The target was a bacterial DUF5615 domain-containing protein.

Target sequence: MKVLFDQGTPVPLRSHISSHHVATAYELGWATLKNGELLTAAEKDGFEVLVTTDTNLRYQQNLTQRKIALVVLGTTSWPRIQKNIKAIVTAIDLATPNSYQSVSIN

Starting nanobody: QVQLQESGGGLVQAGGSLRLSCAASERIFRFYAMGWYRQAPGKEREFVATINGNGYTRYADSVKGRFTISRDNAKNTVYLQMNSLKPEDTAVYYCAAGGSIYGETFIYWGQGTQVTVSS

In silico complex, binder last:
Amino acid sequence: MKVLFDQGTPVPLRSHISSHHVATAYELGWATLKNGELLTAAEKDGFEVLVTTDTNLRYQQNLTQRKIALVVLGTTSWPRIQKNIKAIVTAIDLATPNSYQSVSIN
Amino acid sequence: QVQLQESGGGLVQAGGSLRLSCAASERIFRFYAMGWYRQAPGKEREFVATINGNGYTRYADSVKGRFTISRDNAKNTVYLQMNSLKPEDTAVYYCAAGGSIYGETFIYWGQGTQVTVSS
Repeated sequence: MKVLFDQGTPVPLRSHISSHHVATAYELGWATLKNGELLTAAEKDGFEVLVTTDTNLRYQQNLTQRKIALVVLGTTSWPRIQKNIKAIVTAIDLATPNSYQSVSIN
Repeated sequence: QVQLQESGGGLVQAGGSLRLSCAASERIFRFYAMGWYRQAPGKEREFVATINGNGYTRYADSVKGRFTISRDNAKNTVYLQMNSLKPEDTAVYYCAAGGSIYGETFIYWGQGTQVTVSS
């Protein structure tokens, strides 16, 4: 799948997701896009999954009409994310259109 | 507390067919996308296929055109129809579930079923 990381998502996570095409908001010039703008740009560019650390996104945006799947990480901490990589990769693998997954990260 | 239970594994000759089943609890089947993974000896567990409640399906490139994932809502069961089997399809096959609509996501795993494809 085509997977987007938002600005809050640690870039080192990319190396664990080799079965998907991963891009970051920074490398696409989308670093300053607000959430609704980011979602619109991602869908127009054919992204299927957004990986984000913004736990409030589903309360701020109407996601019911968007096809892009969300995988939400509860932290920006790479050490904590690194301990949960299997769960995150599985959440991305099982992502489907309009799905929403909040991955528990300690 | 078994949330996912695989069945239908076995020994089959190359070019043959096999159908795997994954029975899920009503809550998992209703609210989660379901999928199949496999793990061959000495290899990492790899994604095979996923299906959701809306009929969306996705396959790994290595199985496209040979494997079909489907669901039976009356039986809370997901199937993997495996055709044109090759020796490289030999693995333990795991049912998995994720993608809850309720904010917190747990990843559920079955116990696995062995598939062996002989030359």

All the structures and binding effects described here came from a structure prediction model, and none was measured in a lab.

When the starting binder, the first template, took serine 100 to threonine and glycine 103 to aspartate, predicted binding went down. In CDR3, Ser100 had only grazed target Tyr100, and Gly103 had grazed target Arg58 and Ser102. The mutant could not be placed reliably on the target, so its contacts offered no way to divide the blame.

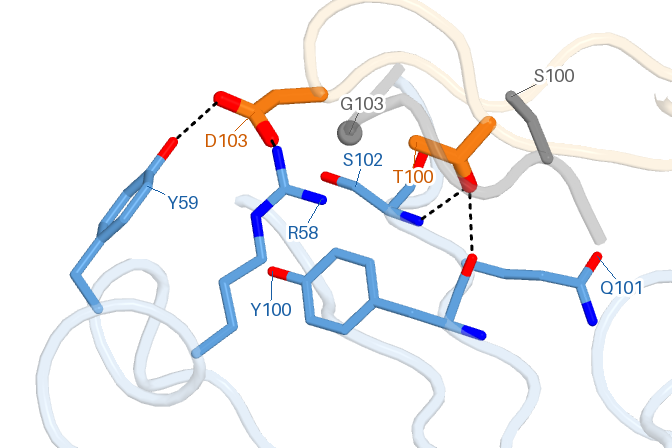
Serine 100 to threonine and glycine 103 to aspartate, with old side chains in gray, new ones in orange, and target residues including Arg58, Tyr100 and Ser102 in blue. These views use one predicted model apiece and draw its polar contacts as dashes; a bond that most other predictions lack is treated as absent in the text.

The computed outcome for threonine 50 to asparagine in CDR2 with isoleucine 107 to histidine in CDR3 was a loss against the template. Thr50 had brushed target Asp93, Leu94 and Thr96, while Ile107 had rested on Thr90 in a target helix. No dependable complex emerged. Making that hydrophobic contact more polar may have hurt, though neither substitution was tested alone.

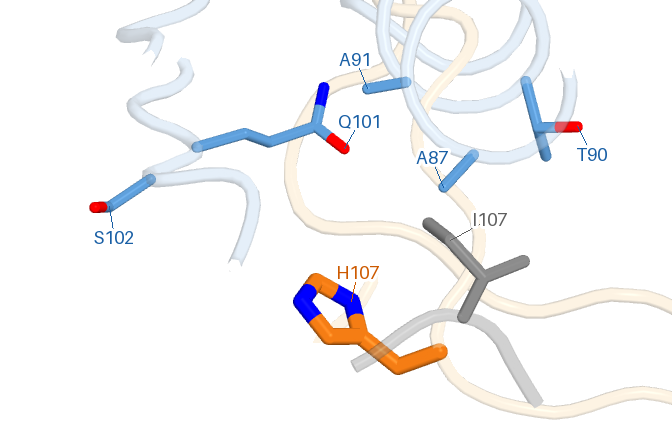
Isoleucine 107 to histidine, overlaid on the template's pose, with target Ala87, Thr90 and Ala91.

Asparagine 54 to aspartate left predicted affinity about the same. Neither side chain at this CDR2 position held a steady contact with the target, which probably explained why the charge was tolerated. Elsewhere, binder Ser100 gained a hydrogen bond to the backbone of target Ser102, while binder Gly99 lost one to target Gln101. The substitution was not kept.

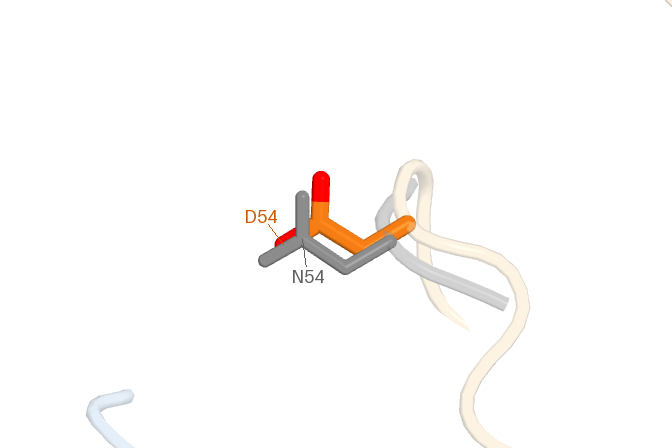
Asparagine 54 to aspartate, with no target residue near enough to draw.

With threonine 50 to isoleucine and glycine 103 to histidine, modelled binding fell. Both original residues had made only glancing contact, and the mutant had no trustworthy binding pose. Either larger side chain could have crowded its surroundings, or CDR3 could have missed the flexibility of glycine.

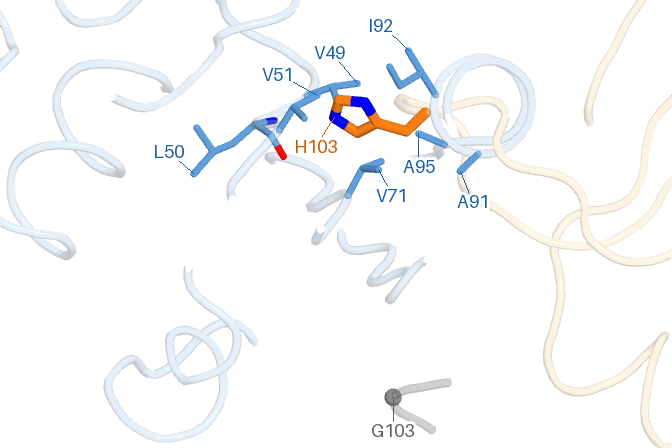
Glycine 103 to histidine, overlaid on the template's pose, with target residues including Val49, Val51 and Ile92.

For serine 100 to threonine alone, the predicted result was a loss. Serine had lain at the edge of target Tyr100, and with threonine the binder's placement became uncertain. Threonine keeps the hydroxyl but branches next to the backbone, which may have disturbed the loop. This substitution could therefore have accounted for the first mutant's decline.

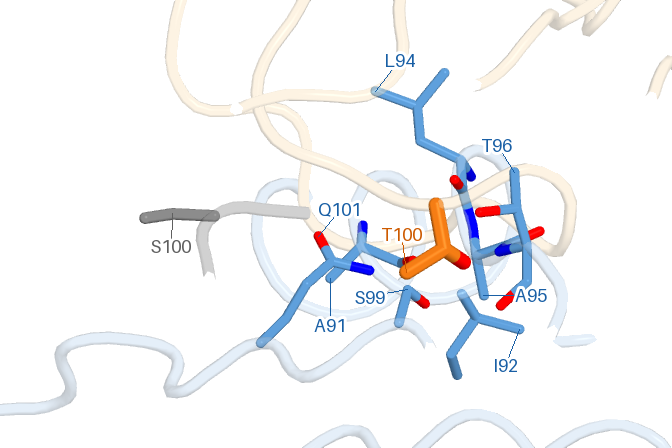
Serine 100 to threonine, overlaid on the template's pose, with target residues including Leu94, Ser99 and Gln101.

Glycine 53 to serine made little difference to computed affinity. This CDR2 position had no lasting target contact before or after, so there was apparently room for a small polar side chain but nothing for it to grip. The template kept its glycine.

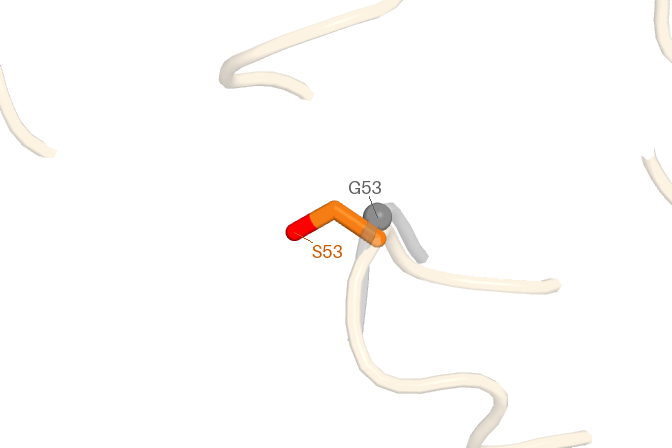
Glycine 53 to serine, with no target residue within drawing range.

When the binder took arginine 58 to lysine and glycine 98 to alanine, expected binding dropped. Its CDR2 Arg58 had lain against target Met1 and hydrogen-bonded to the backbone of target Asp93, while Gly98 in CDR3 had skimmed target Leu94 and Gln101. The mutant gave no reliable pose. Lysine keeps the charge but lacks arginine's reach and broad hydrogen-bonding group, a plausible cost, although the added methyl at 98 could also have been responsible.

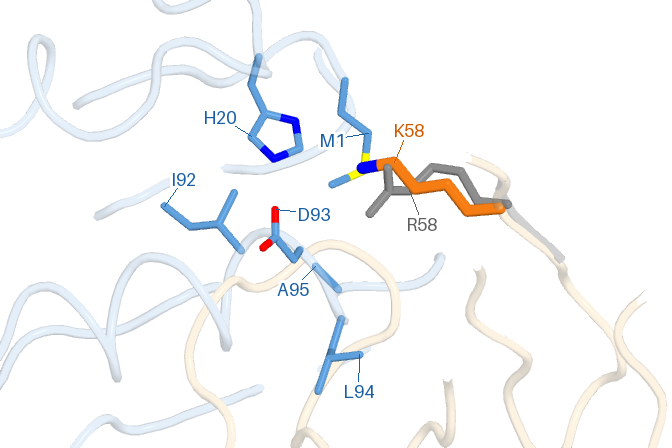
Arginine 58 to lysine, overlaid on the template's pose, with target Met1, His20 and Asp93.

Against the template, serine 100 to aspartate came out as a predicted loss. A light touch on target Tyr100 again gave way to an uncertain complex. Aspartate lacks threonine's branch next to the backbone, so branching alone could not explain this position's sensitivity, and here the charge may have mattered.

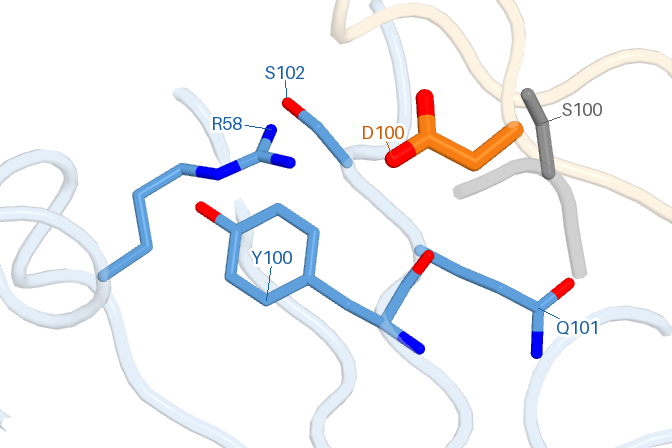
Serine 100 to aspartate, with target Arg58, Tyr100, Gln101 and Ser102.

Serine 100 to asparagine with threonine 105 to tyrosine left modelled affinity roughly level. Asn100 grazed target Tyr100 as serine had. Tyr105, also in CDR3, kept the contact with target Gln101 and the backbone pairing with Ser102, and reached the target helix to press on Thr90 and Ala91 and hydrogen-bond to the Ala91 backbone. Binder Trp109 lost its own contact with Thr90, however, so gains and losses may have cancelled. Neither substitution was carried forward.

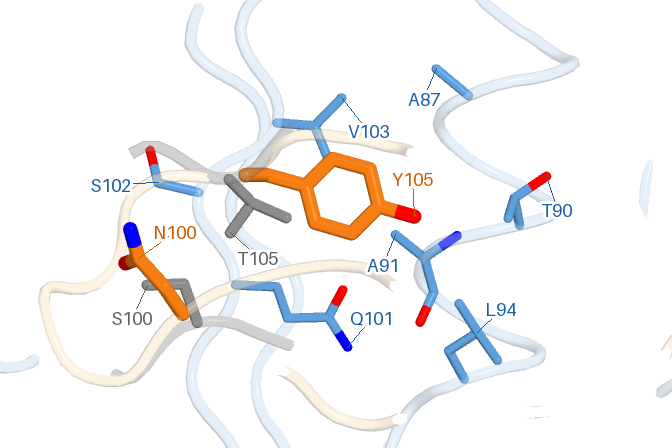
Serine 100 to asparagine and threonine 105 to tyrosine, with target Thr90, Ala91, Gln101 and Ser102.

With isoleucine 101 to leucine and phenylalanine 106 to threonine in CDR3, predicted binding went up. The backbone of Ile101 had hydrogen-bonded to target Arg58, whereas Leu101 leaned on target Asn98. Phe106 had held no steady contact, and Thr106 just reached target Gln101. Backbone hydrogen bonds formed from binder Ser100 to target Tyr100 and from binder Glu104 to target Gln101, while binder Thr105 lost its pairing with target Ser102. The pair seemed to reseat the loop along the target strand, and this mutant became the template.

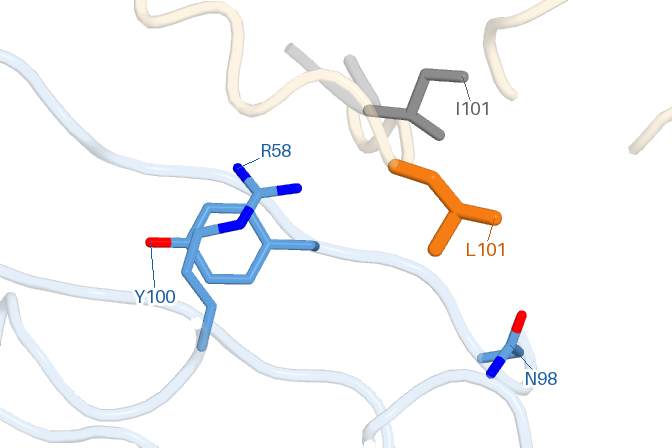
Isoleucine 101 to leucine, with target Arg58, Asn98 and Tyr100.

The computed outcome for alanine 33 to glycine with glycine 103 to aspartate was a large loss against that template. Ala33 in CDR1 had lightly touched target Leu94 and Thr96, and Gly103 had brushed target Arg58, Tyr100 and Ser102. The mutant found no convincing pose. Removing the alanine methyl may have loosened CDR1 beside Leu94, but that substitution was not isolated.

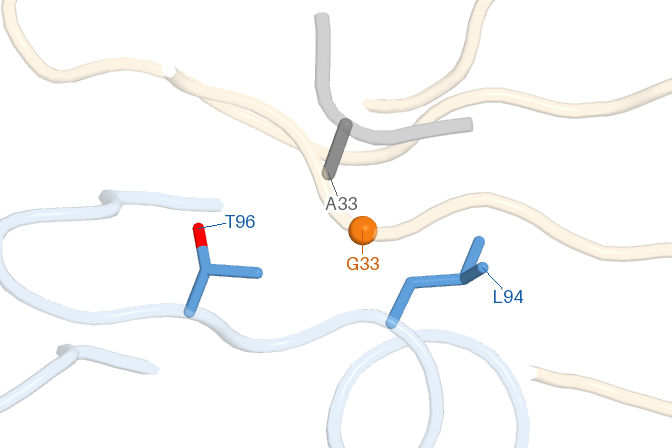
Alanine 33 to glycine, with target Leu94 and Thr96.

Serine 100 to threonine, now on the Leu101 and Thr106 template, compromised predicted affinity. Serine had paired backbone to backbone with target Tyr100, whereas threonine sat against target Ser102 and hydrogen-bonded to its backbone. Binder Leu101 left target Asn98, and binder Gly99 and Glu104 lost their bonds to target Gln101. The new local contact apparently came at the expense of the rest of the loop.

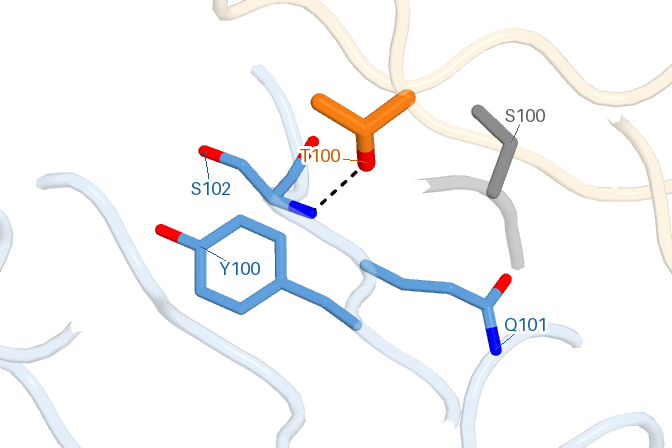
Serine 100 to threonine, with the template overlaid on the mutant's pose beside target Tyr100, Gln101 and Ser102.

When asparagine 54 to aspartate was made in this template, modelled binding stayed put. The position again had no stable target partner in either form. Some contacts elsewhere slipped, including binder Leu101 on target Asn98, which suggested that this contact was not essential. The template was unchanged.

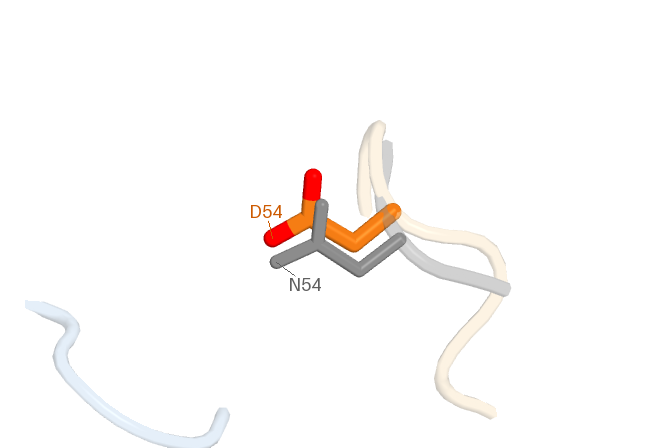
Asparagine 54 to aspartate, with no target residue close enough to show.

For asparagine 54 to aspartate together with glycine 103 to aspartate, the prediction was a wash. Asp54 remained out of contact, while Asp103 turned a glancing approach to target Arg58 into a salt bridge. Lost backbone bonds from binder Gly99 and Ser100, or the cost of stripping water from the charges, may have offset it. The pair was not kept, but the tolerance of Asp103 here cast suspicion on Gly33 in the earlier large loss.

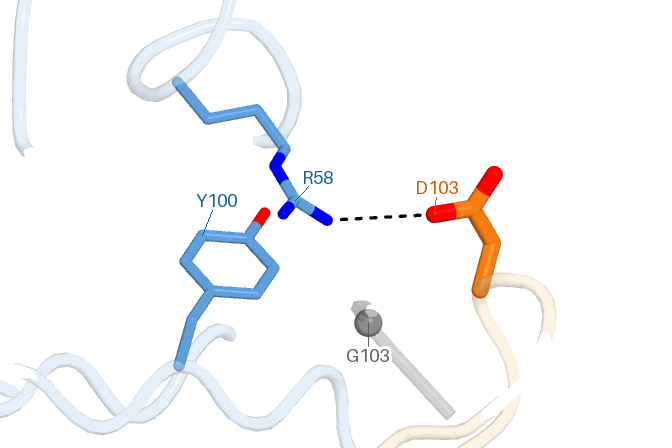
Glycine 103 to aspartate, with target Arg58 and Tyr100.

Glutamate 104 to serine with threonine 105 to valine sharply reduced expected affinity. The binder's new serine touched target Ser104, without the backbone bond that glutamate had made to target Gln101. Where Thr105 had rested on target Ser102, valine covered Gln101, Ser102 and Val103 and paired with the Ser102 backbone. Binder Gly99 and Ser100 lost their backbone bonds, but they had also done so in the previous mutant, so the contacts did not explain so large a drop.

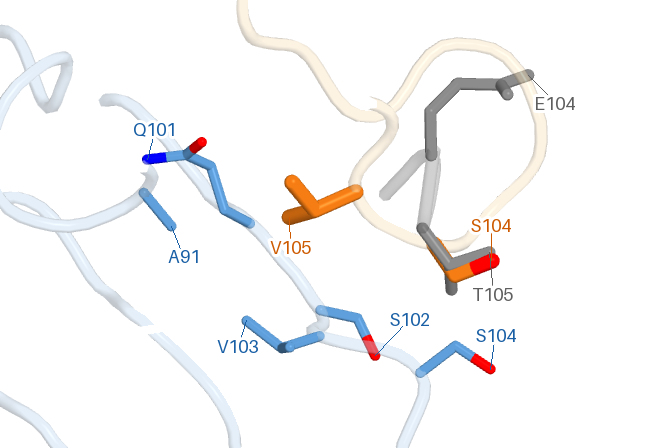
Glutamate 104 to serine and threonine 105 to valine, with target Ala91 and Gln101 through Ser104.

With phenylalanine 29 to aspartate in CDR1, predicted binding rose. Neither residue made steady contact with the target, but nearby binder Tyr32 now settled against target Leu94 and Gln101 and hydrogen-bonded to the latter. Binder Tyr37 gave up Leu94, and Gly99 and Ser100 lost their backbone bonds. Replacing an aromatic ring with a small charged group probably acted indirectly, by reshaping CDR1. This mutant became the template.

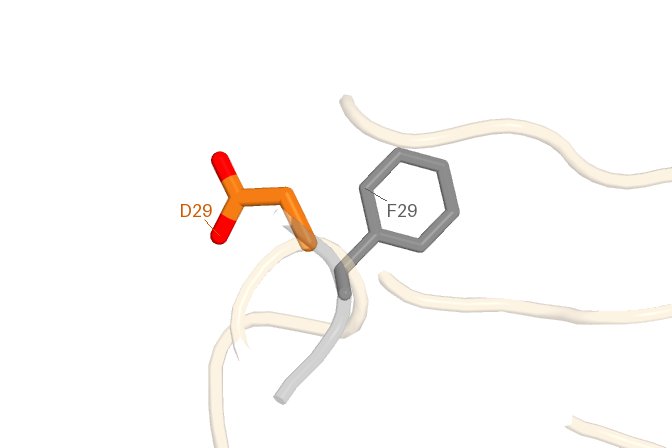
Phenylalanine 29 to aspartate, with no target residue near enough to appear.

The modelled outcome for tyrosine 32 to phenylalanine with threonine 105 to leucine was a gain. Phe32 gave up the hydrogen bond to target Gln101 but stayed against it and Leu94. Leu105 lost threonine's side-chain bond to target Ser102, kept the backbone pairing and Gln101 contact present in this template, and added contacts with target Ala91 and Val103. Nonpolar packing seemed to be worth more here than the hydroxyls, though the credit could not be split. Both substitutions joined the template.

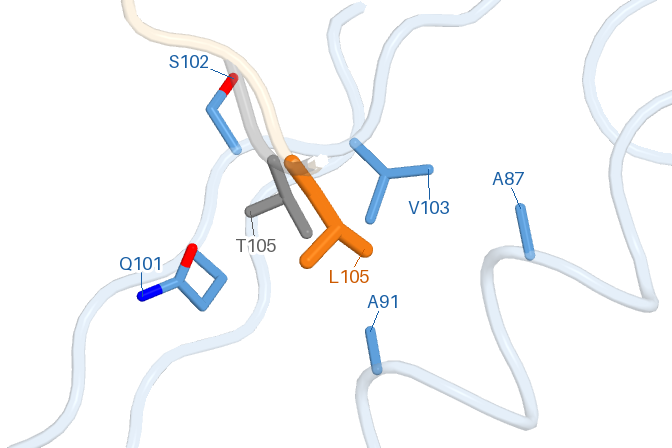
Threonine 105 to leucine, with target Ala91, Gln101, Ser102 and Val103.

Glycine 98 to isoleucine with glycine 99 to proline severely compromised predicted affinity. Ile98 turned a faint contact with target Leu94 into close packing, while Pro99 lost glycine's light touch on target Gln101. Binder Phe32 and Ala33 came off Leu94 as framework Tyr37 and Phe47 moved onto it. Bulk and rigidity at the base of CDR3 may have displaced CDR1, and the template stayed as it was.

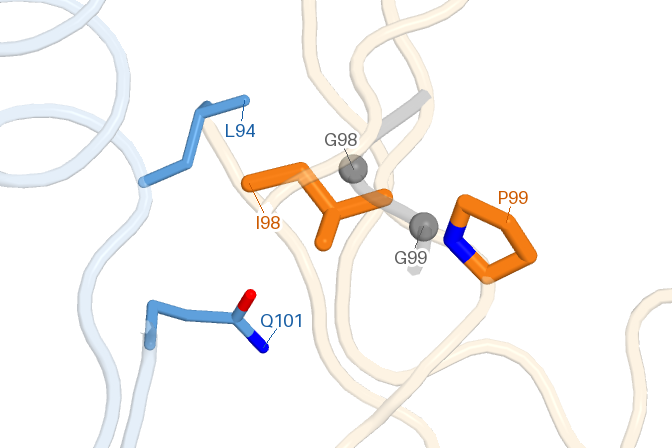
Glycine 98 to isoleucine and glycine 99 to proline, with target Leu94 and Gln101.

The best design combined phenylalanine 29 to aspartate, tyrosine 32 to phenylalanine, isoleucine 101 to leucine, threonine 105 to leucine and phenylalanine 106 to threonine. It was predicted to bind far better than the starting nanobody, with a confidently modelled interface.

Final sequence: QVQLQESGGGLVQAGGSLRLSCAASERIDRFFAMGWYRQAPGKEREFVATINGNGYTRYADSVKGRFTISRDNAKNTVYLQMNSLKPEDTAVYYCAAGGSLYGELTIYWGQGTQVTVSS

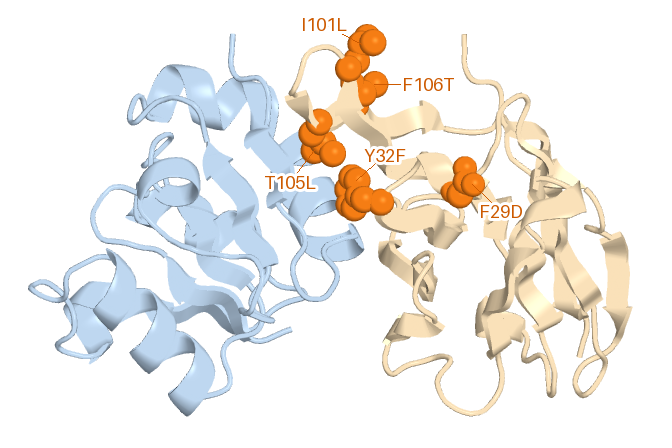
The whole final complex, with the target in pale blue, the binder in pale orange and the substituted side chains as orange spheres.

Overall, the predictions favored nonpolar side chains over the target's helix and neighbouring strand: an aromatic Phe32 on target Leu94 and Gln101, a small Ala33 on Leu94, and aliphatic Ile107 on target Thr90. Binder Leu105 spanned target Ala91, Gln101 and Val103 while its backbone paired with Ser102. Around these, binder Tyr37, Phe47 and Arg58 held target Asp93, binder Asn52 and Tyr56 covered target Thr96, and binder Glu104 hydrogen-bonded to target Ser104, although none of those binder residues was varied alone. Asp29 and the Leu101 and Thr106 pair were also favored, probably for their effect on loop shape.

The predictions disfavored threonine or aspartate at binder position 100. They also went against paired substitutions that enlarged Gly98 or Gly99, removed the Ala33 methyl, or replaced the binder's Thr50, Arg58, Glu104 or Ile107. The substitutions at binder positions 53 and 54 brought no computed benefit, and neither a new salt bridge nor extra local packing guaranteed one.